# Fitting a nanobody to the helices and loop of a CprB-like domain

An arginine projects from a helix at this binding site, offering a binder both a long stem to lie against and a charged tip to pair with. It belongs to the target, a CprB tetracyclin repressor-like C-terminal domain-containing protein from Leucobacter sp. wl10.

Target sequence: MIVITQSVLVSAAKEFSERGYGGADMRKVFGGDHDPARVEEQRHEVANAIMDSEGTAMREAQRQAVAAADSALDRLERVFAAVGRLMADEPVVRAGMRLAAEARHEFPDRVIDPYGTWHAFLLQTLEQARDEGVLRDDFDTRSVAWALVAVGYGAKDLAAYTGDWSMLPESLSRSLGYVLDGIRA

Starting nanobody: DVQLVESGGGSVQAGGSLRLSCAASGRTSSLLVMAWFRQAPGKEREFVVAIYPYSGYTSYADSVKGRFTISVDNAKDTVYLQMNSLKPEDTAVYYCAASDNEHMYSGRADYWGLGTQVTVSS

Co-folded model of the target and the binder:
């Protein structure tokens, strides 16, 4: 019996991050004396587990920011800091983001869109900040929410390109700060 | 540790409307997603709609888009499903589901209600 453990998820995250969904070597992921055909059969399920783990971490970051924040802008700062730490510290999170972006067509039964969950979260939070009276009233909150999603995913792509994930907590918080400086009342 | 109780099912003629409710109790603060699934006789259980209560994000199956609307009352830990323009093919047992993880896409959830019958007659 082949079991998907946390150790397997971390090994698979390395393979998927480096070689993509189709290029990952499932023999390296499971190691040892497993039948190669049997471990290859696990590719789709292991990738699903990685994306589930990433999605769970991201939804938990949203939940915790809502619960802990004193204001809408505080919520944005908290969630950007949490996401930066997740990407810097968690290889499974990084791999899940790559799989969701690059291999989506391999998983048509995944009916929940992580990009959509982020846009909805950010839009709702920006509209709450406007209701709190702390934002200018001369811009489109939907467009700013879209830009913030782009900042987060762009920062992930830049970190992947450079190989330097350790700067993401600071880079995301700073980038959010620049956007907020442009829209504060 | 989480219990889900559905209500609002019943019989209507095609074109009619029903409103389902799902009340959650127990350790509800850990829930990340709530959803409705349905199962018609002789068919597999299928996804209908999900909502993330902390963002308001919703995702609908193509077969119900534009006809069904999900909403949440976080103060009451209750999810509602407004079903309009009902068709005979909507006839099924409707199950409320919830999870503290992202397992919803394959009919998996951590917690399930017992279901409520919806019957749409021509």
């Amino acid at each position: 019996m082949i079991v998907i453990t946390q150790s397997v998820l971390v090994s698979a995250a390395k393979e998927f991050s480096e070689r993509g969904y189709g290029g990952a070597d499932m023999r390296k992921v499971f190691g040892g004396d497993h039948d190669p055909a049997r471990v290859e059969e696990q590719r789709h399920e292991v990738a699903n587990a990685i994306m589930d783990s990433e999605g769970t971490a991201m939804r938990e970051a949203q939940r915790q920011a809502v619960a802990a924040a004193d204001s809408a802008l505080d919520r944005l700062e908290r969630v950007f800091a949490a996401v930066g730490r997740l990407m810097a510290d968690e290889p499974v999170v990084r791999a899940g983001m790559r799989l969701a972006a690059e291999a989506r067509h391999e998983f048509p039964d995944r009916v929940i869109d992580p990009y959509g969950t982020w846009h909805a979260f950010l839009l709702q939070t920006l509209e709450q900040a406007r209701d709190e009276g702390v934002l200018r009233d001369d811009f489109d909150t939907r467009s700013v929410a879209w830009a913030l999603v782009a900042v987060g995913y762009g920062a992930k792509d830049l970190a992947a390109y450079t190989g330097d994930w350790s700067m993401l907590p600071e880079s995301l918080s700073r980038s959010l700060g620049y956007v907020l400086d442009g829209i504060r009342a | 540790d989480v219990q889900l109780v559905e209500s609002g099912g019943g019989s209507v003629q095609a074109g009619g409307s029903l409103r389902l409710s799902c009340a959650a109790s127990g350790r509800t603060s850990s829930l990340l997603v709530m959803a409705w699934f349905r199962q018609a006789p002789g068919k597999e259980r299928e996804f209908v709609v999900a909502i993330y209560p902390y963002s308001g994000y919703t995702s609908y199956a193509d077969s119900v888009k534009g006809r069904f609307t999900i909403s949440v009352d976080n103060a009451k830990d209750t999810v509602y499903l407004q079903m309009n323009s009902l068709k005979p093919e909507d006839t099924a047992v409707y199950y409320c589901a919830a999870s503290d993880n992202e397992h919803m896409y394959s009919g998996r959830a951590d917690y399930w209600g017992l279901g409520t019958q919806v019957t749409v007659s021509s």

Every verdict on binding here comes from assessing interfaces in computed structures, with nothing measured. Numbering runs sequentially along each chain, without an antibody scheme. Target residues are labelled as such, and all others are the nanobody's.

That arginine, target Arg59, initially forms a salt bridge with Glu102 of the CDR3 loop and touches Leu32 of CDR1 and Tyr52 of CDR2. Each mutant is built from, and compared with, the best design so far, called the working design.

## The flanks of the site and the arginine helix

Ser55Phe + Tyr105Leu is a far poorer predicted binder than the start. It enlarges a small residue beside target Phe121 and removes the tyrosine that hydrogen-bonds to target Asp52. No reliable binding arrangement emerges, and neither mutation can be singled out.

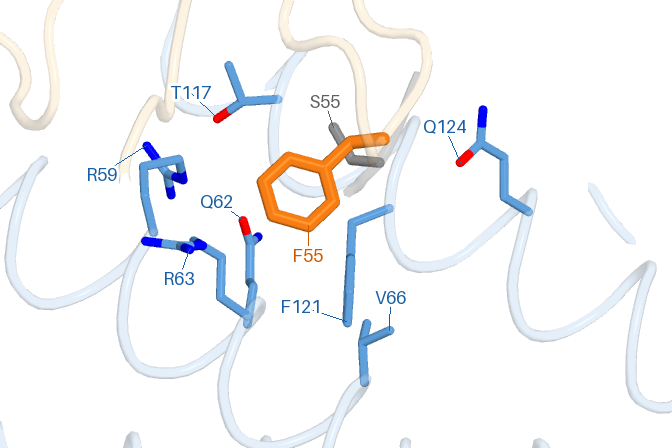
Ser55Phe near target Thr117, Phe121 and Gln124, with the old side chain gray, the new one orange and target residues blue. These views use one predicted model apiece and draw its polar contacts as dashes; the text follows the consensus of the predictions, so the two can differ.

Leu32Tyr also gives a much poorer predicted binder. Leucine lies against target Arg59 and Arg63, whereas the mutant cannot be placed with confidence. The larger, rigid ring probably fits badly against the arginines.

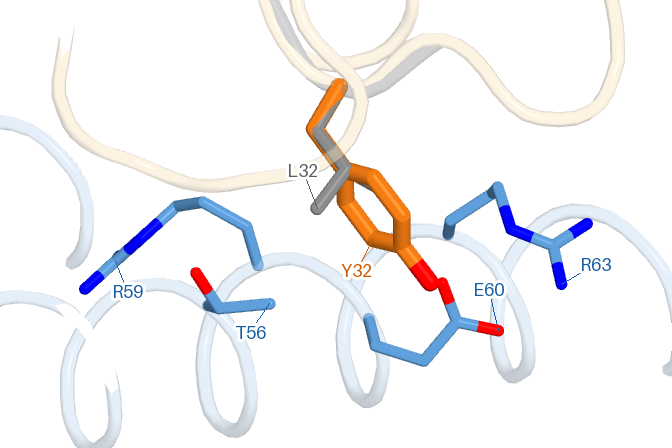
Leu32Tyr, overlaid on the earlier pose, beside target Arg59 and Arg63.

With Tyr54Arg + Tyr105Arg, the nanobody is a far poorer predicted binder, and its position is uncertain. Tyr54 normally touches target Arg63 and Val66, and Tyr105 touches target Arg110, so the new positive charges may meet repulsion.

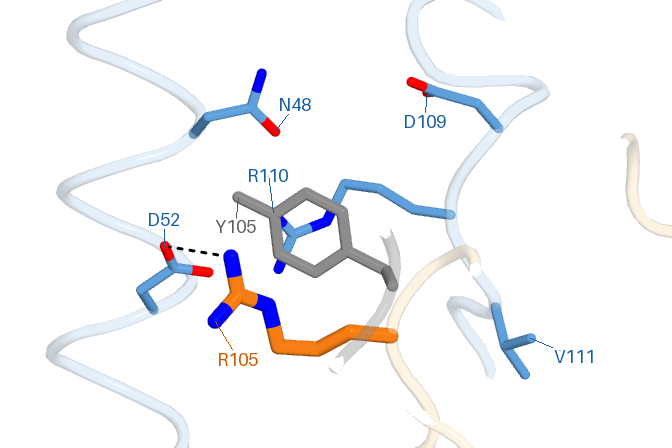
Tyr105Arg near target Asp52, Asp109 and Arg110.

Ser55Tyr + Tyr57His makes a much poorer predicted binder, with no trustworthy complex. Tyr57 covers target Gly116, Thr117 and Ala120 and hydrogen-bonds to the backbone of target Asp113. Histidine may not span that surface, or a ring at 55 may crowd it.

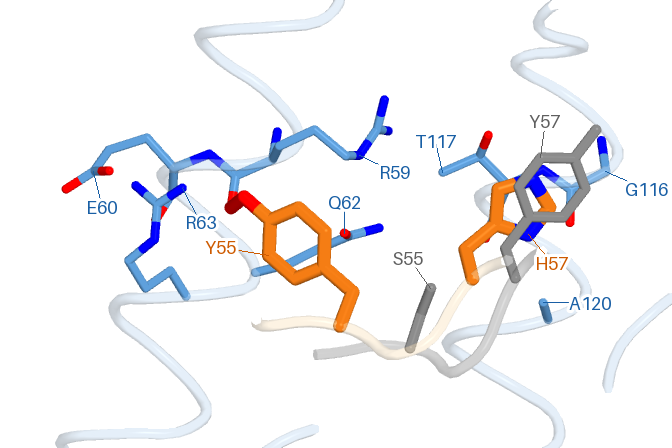
Ser55Tyr + Tyr57His near target Gly116, Thr117 and Ala120.

Ser59Asp + Tyr105Phe is likewise a far poorer predicted binder that cannot be reliably docked. Framework Ser59 hydrogen-bonds to the backbone of target Val111, and Tyr105 to target Asp52. Both replacements lack a hydroxyl, and either loss could matter.

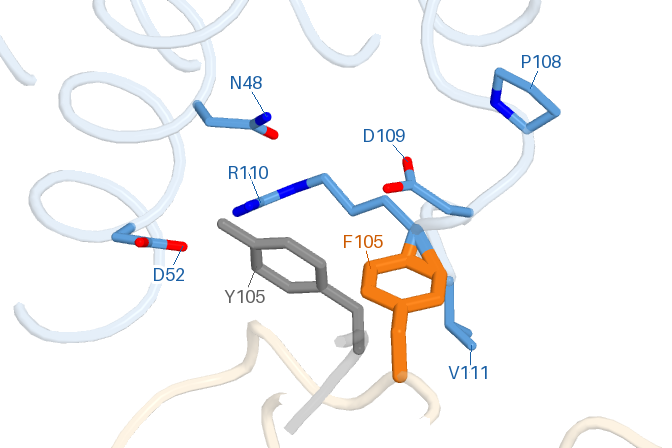
Tyr105Phe near target Asn48, Asp52 and Arg110.

Leu32Phe + Glu102Asp yields a much poorer predicted binder. Phe32 adds contact with target Thr56 and Glu60, and Asp102 preserves the salt bridge, but Tyr54 loses its backbone hydrogen bond to target Gln124. Extra local contact need not improve the whole interface.

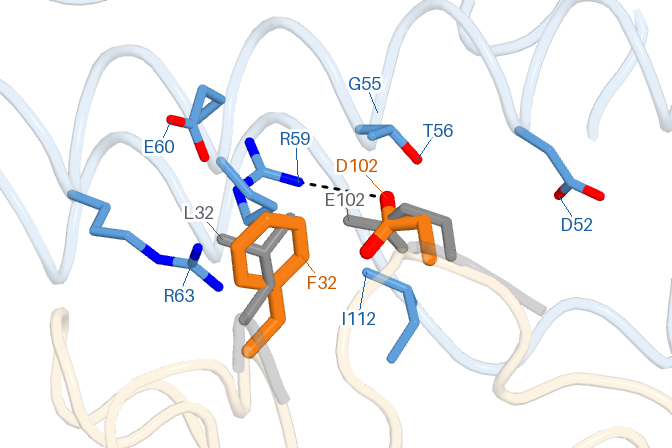
Leu32Phe + Glu102Asp beside target Thr56, Arg59, Glu60 and Arg63.

## Between the arginine helix and the target loop

Tyr52Ala is a better predicted binder and replaces the start as the working design. Alanine gives up the ring's steady contacts with target Arg59 and Ile112, while Val33 now reaches target Ile112 and Tyr57 settles against target Asp113. Removing bulk seems to let the neighbours approach.

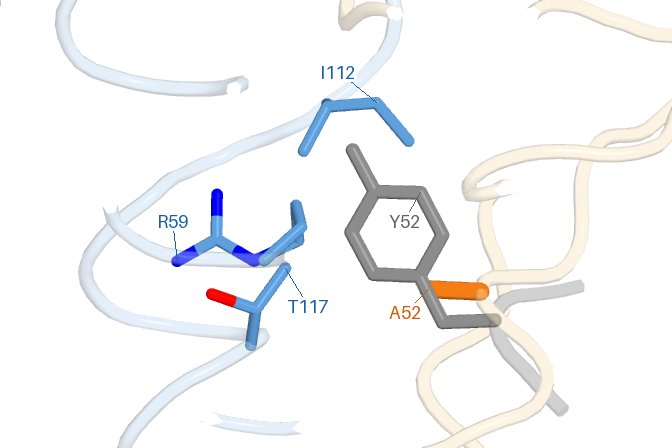
Tyr52Ala among target Arg59, Ile112 and Thr117.

Glu102Asn + His103Tyr is a comparable predicted binder and is not kept. Asn102 retains the backbone hydrogen bond to target Thr56 but loses the salt bridge, while Tyr103 meets target Asp52 more fully than histidine does. Either the bridge matters little here or the changes offset each other.

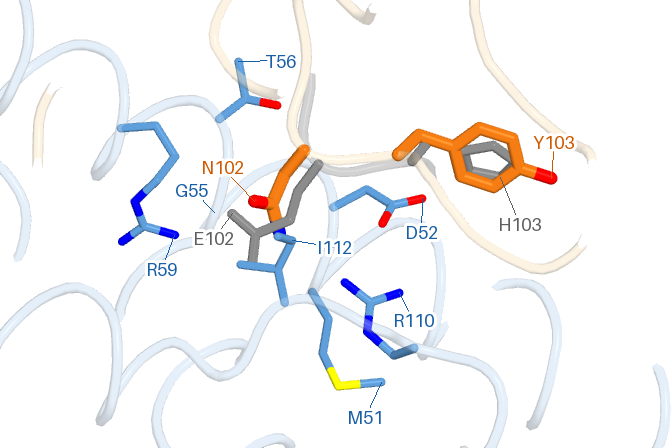
Glu102Asn + His103Tyr beside target Asp52, Thr56 and Arg59.

Tyr54Phe + Glu102Asp produces a better predicted binder, and both mutations carry forward. Phe54 adds hydrophobic contact with target Val66 and Phe121. The shorter acid switches its salt bridge from target Arg59 to target Arg110 and hydrogen-bonds to the backbone of target Val111 and Ile112, despite the like charge of nearby target Asp52. Either mutation may drive the gain. Aspartate makes no such switch alongside Phe32 and Tyr52, so its role appears to depend on context.

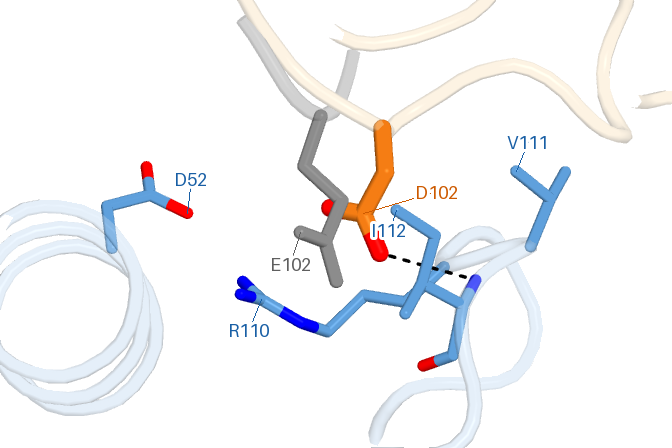
Glu102Asp, with the old binder overlaid on the new pose, near target Asp52, Arg110, Val111 and Ile112.

Leu32Tyr + His103Tyr is a far poorer predicted binder. In the working design, His103 now hydrogen-bonds to target Asp52 and Arg110; tyrosine merely rests against the former. Tyr32 loses leucine's contact with target Ile112, and its earlier result alone suggests that it contributes to the decline.

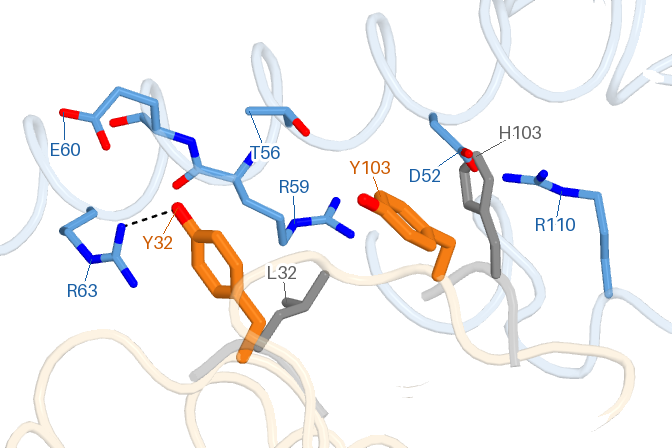
Leu32Tyr + His103Tyr near target Asp52, Arg59 and Arg110.

From His103Tyr + Met104Arg comes a poorer predicted binder. Arg104 gains a salt bridge with target Asp52 but approaches the positive target Arg110. The nanobody shifts, losing the histidine's hydrogen bonds and the backbone pairing of Met104 with target Asp109. The new bridge apparently cannot compensate.

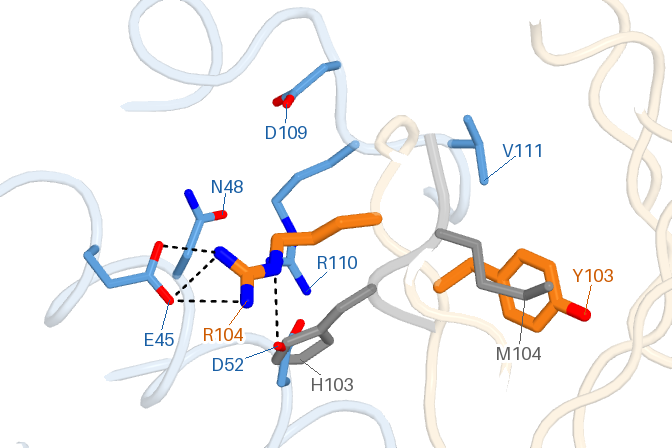
His103Tyr + Met104Arg near target Asp52, Asp109 and Arg110.

## The CDR2 and CDR3 faces

Phe54Tyr + Tyr105Gln is a better predicted binder and becomes the working design. The restored Tyr54 keeps its contacts apart from target Phe121. Gln105 releases target Arg110 and Val111 but retains its backbone hydrogen bonds to target Asp109, which require no ring. The benefit may arise elsewhere, since Ser29 and Leu32 now reach target Arg63, and Val33 reaches target Arg59.

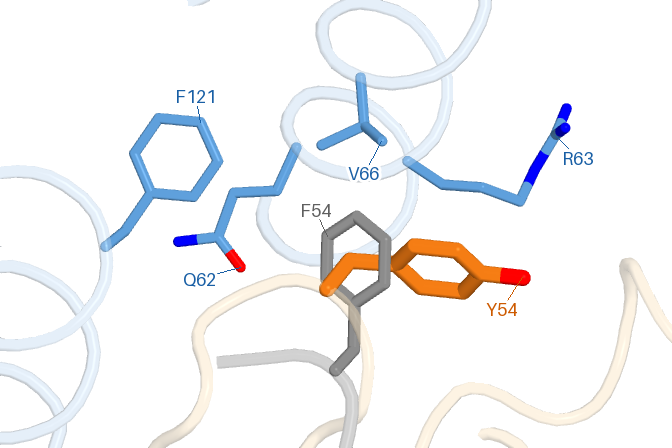
Phe54Tyr among target Gln62, Arg63, Val66 and Phe121.

Leu32Tyr + Ala52Leu leaves a much poorer predicted binder. Leu52 presses on target Thr117, which alanine only grazes, but Tyr32 loses target Arg63, and Val33 loses target Arg59 and Ile112. Added bulk at either position may hold CDR1 away.

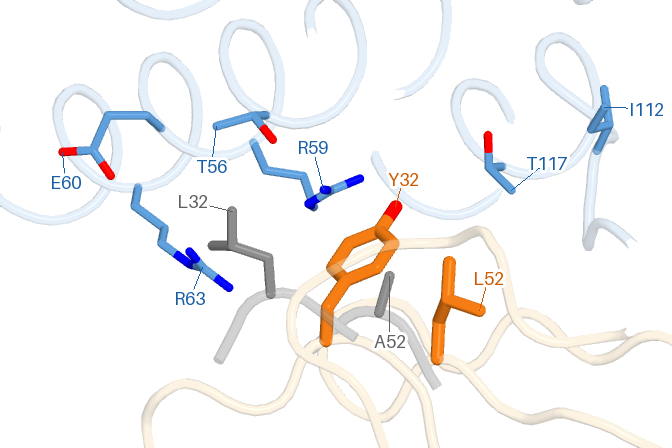
Leu32Tyr + Ala52Leu near target Arg59, Arg63, Ile112 and Thr117.

With Asp100His + Asp102Val, the result is a poorer predicted binder. Position 100 loses its backbone hydrogen bonds to target Thr56 and Arg59. Val102, unable to form a salt bridge, leaves the loop around target Arg110 and lies against target Asp52 and Gly55.

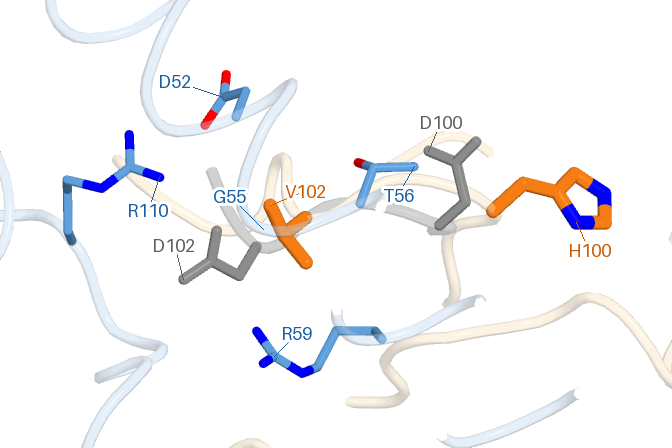
Asp100His + Asp102Val near target Thr56, Arg59 and Arg110.

Ser106Lys is about as good a predicted binder as the working design, which keeps serine. Lysine touches target Asp109, but the hydrogen bonds from position 106 and one from Gln105 disappear. This edge seems tolerant, although the opposite charges form no salt bridge.

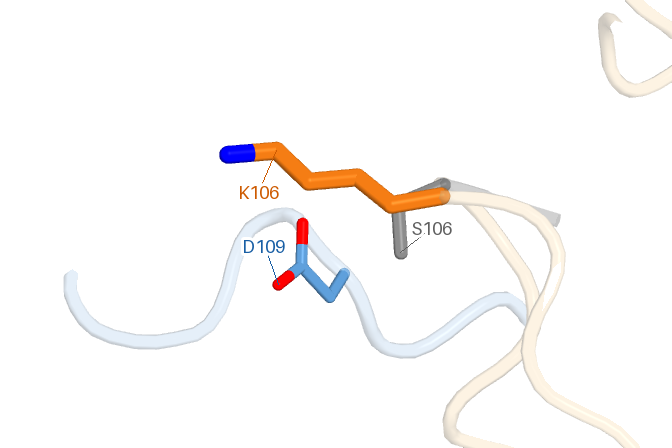
Ser106Lys beside target Asp109.

Asp102Ser + Gln105Lys gives a far poorer predicted binder. Ser102 trades the bridge to target Arg110 for hydrogen bonds to target Asp52 and Thr56. Lys105 still touches target Asp109 but no longer hydrogen-bonds to it, so both positions give up polar links to the target loop.

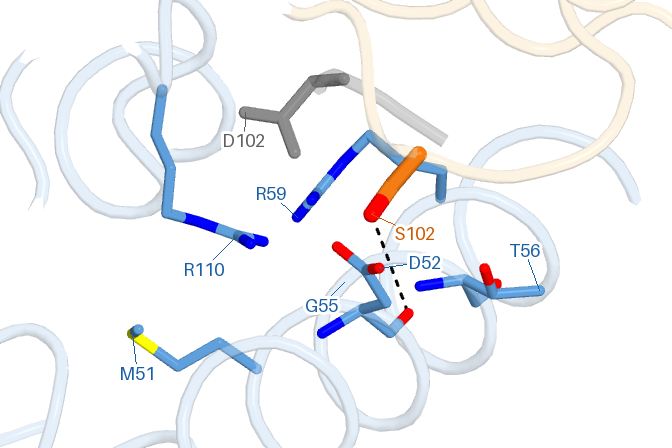
Asp102Ser near target Asp52, Thr56 and Arg110.

Tyr57Lys makes the nanobody a much poorer predicted binder. Tyrosine lies across target Ile112, Asp113, Gly116 and Thr117 and bonds to the backbone there; lysine only brushes target Val111, and the nanobody shifts. A flexible, charged chain seems a weak substitute for the flat ring and its hydroxyl.

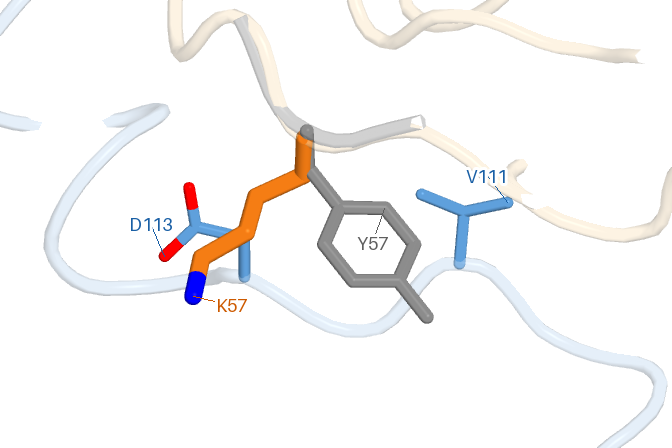
Tyr57Lys near target Val111 and Asp113.

Ala52Gln + Asp100Phe is a far poorer predicted binder, with no dependable placement. Glutamine may refill the space beside target Ile112, while phenylalanine may disturb the backbone bonds to target Thr56 and Arg59. There are no reliable contacts to distinguish these explanations.

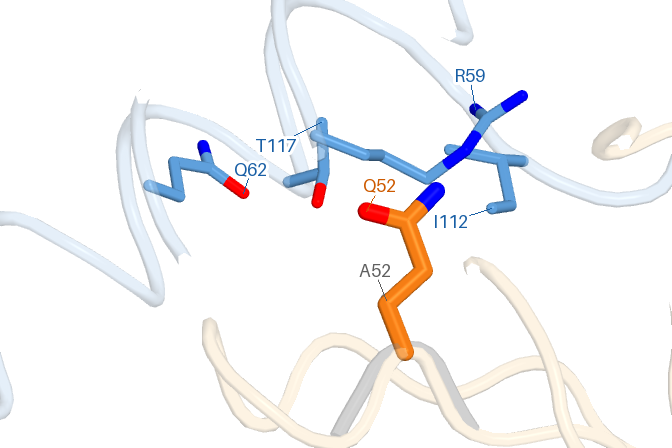
Ala52Gln, overlaid on the earlier pose, near target Arg59, Ile112 and Thr117.

## The whole interface

The best design overall carries Tyr52Ala + Glu102Asp + Tyr105Gln. It is a far better predicted binder than the start, and its interface is modelled with confidence.

Final sequence: DVQLVESGGGSVQAGGSLRLSCAASGRTSSLLVMAWFRQAPGKEREFVVAIAPYSGYTSYADSVKGRFTISVDNAKDTVYLQMNSLKPEDTAVYYCAASDNDHMQSGRADYWGLGTQVTVSS

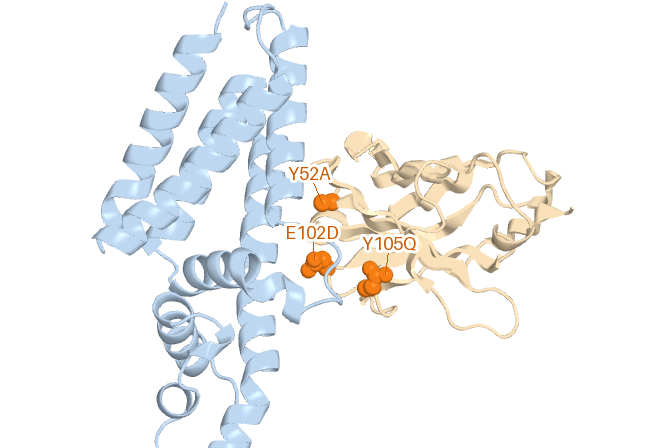
The final complex, with the target pale blue, the nanobody pale orange and side chains that differ from the start as orange spheres.

The predictions favor modest bulk near target Arg59: leucine at 32 along the arginine stems, and alanine at 52, the only improvement traced to a single mutation. In CDR2 they favor an aromatic ring at 54 against target Arg63 and Val66, and tyrosine at 57 across target Ile112, Asp113, Gly116 and Thr117.

Paired mutants give less direct support to a small serine at 55, aspartate at 102 facing target Arg110, and histidine at 103 linking target Asp52 and Arg110. Once the CDR3 backbone pairs with target Asp109, glutamine serves at 105, and 106 accepts serine or lysine.

The predictions most clearly disfavor tyrosine at 32 and lysine at 57. They also argue against large side chains at 52 or 55, rings at 100, and removing the acid at 102 once it engages the target loop.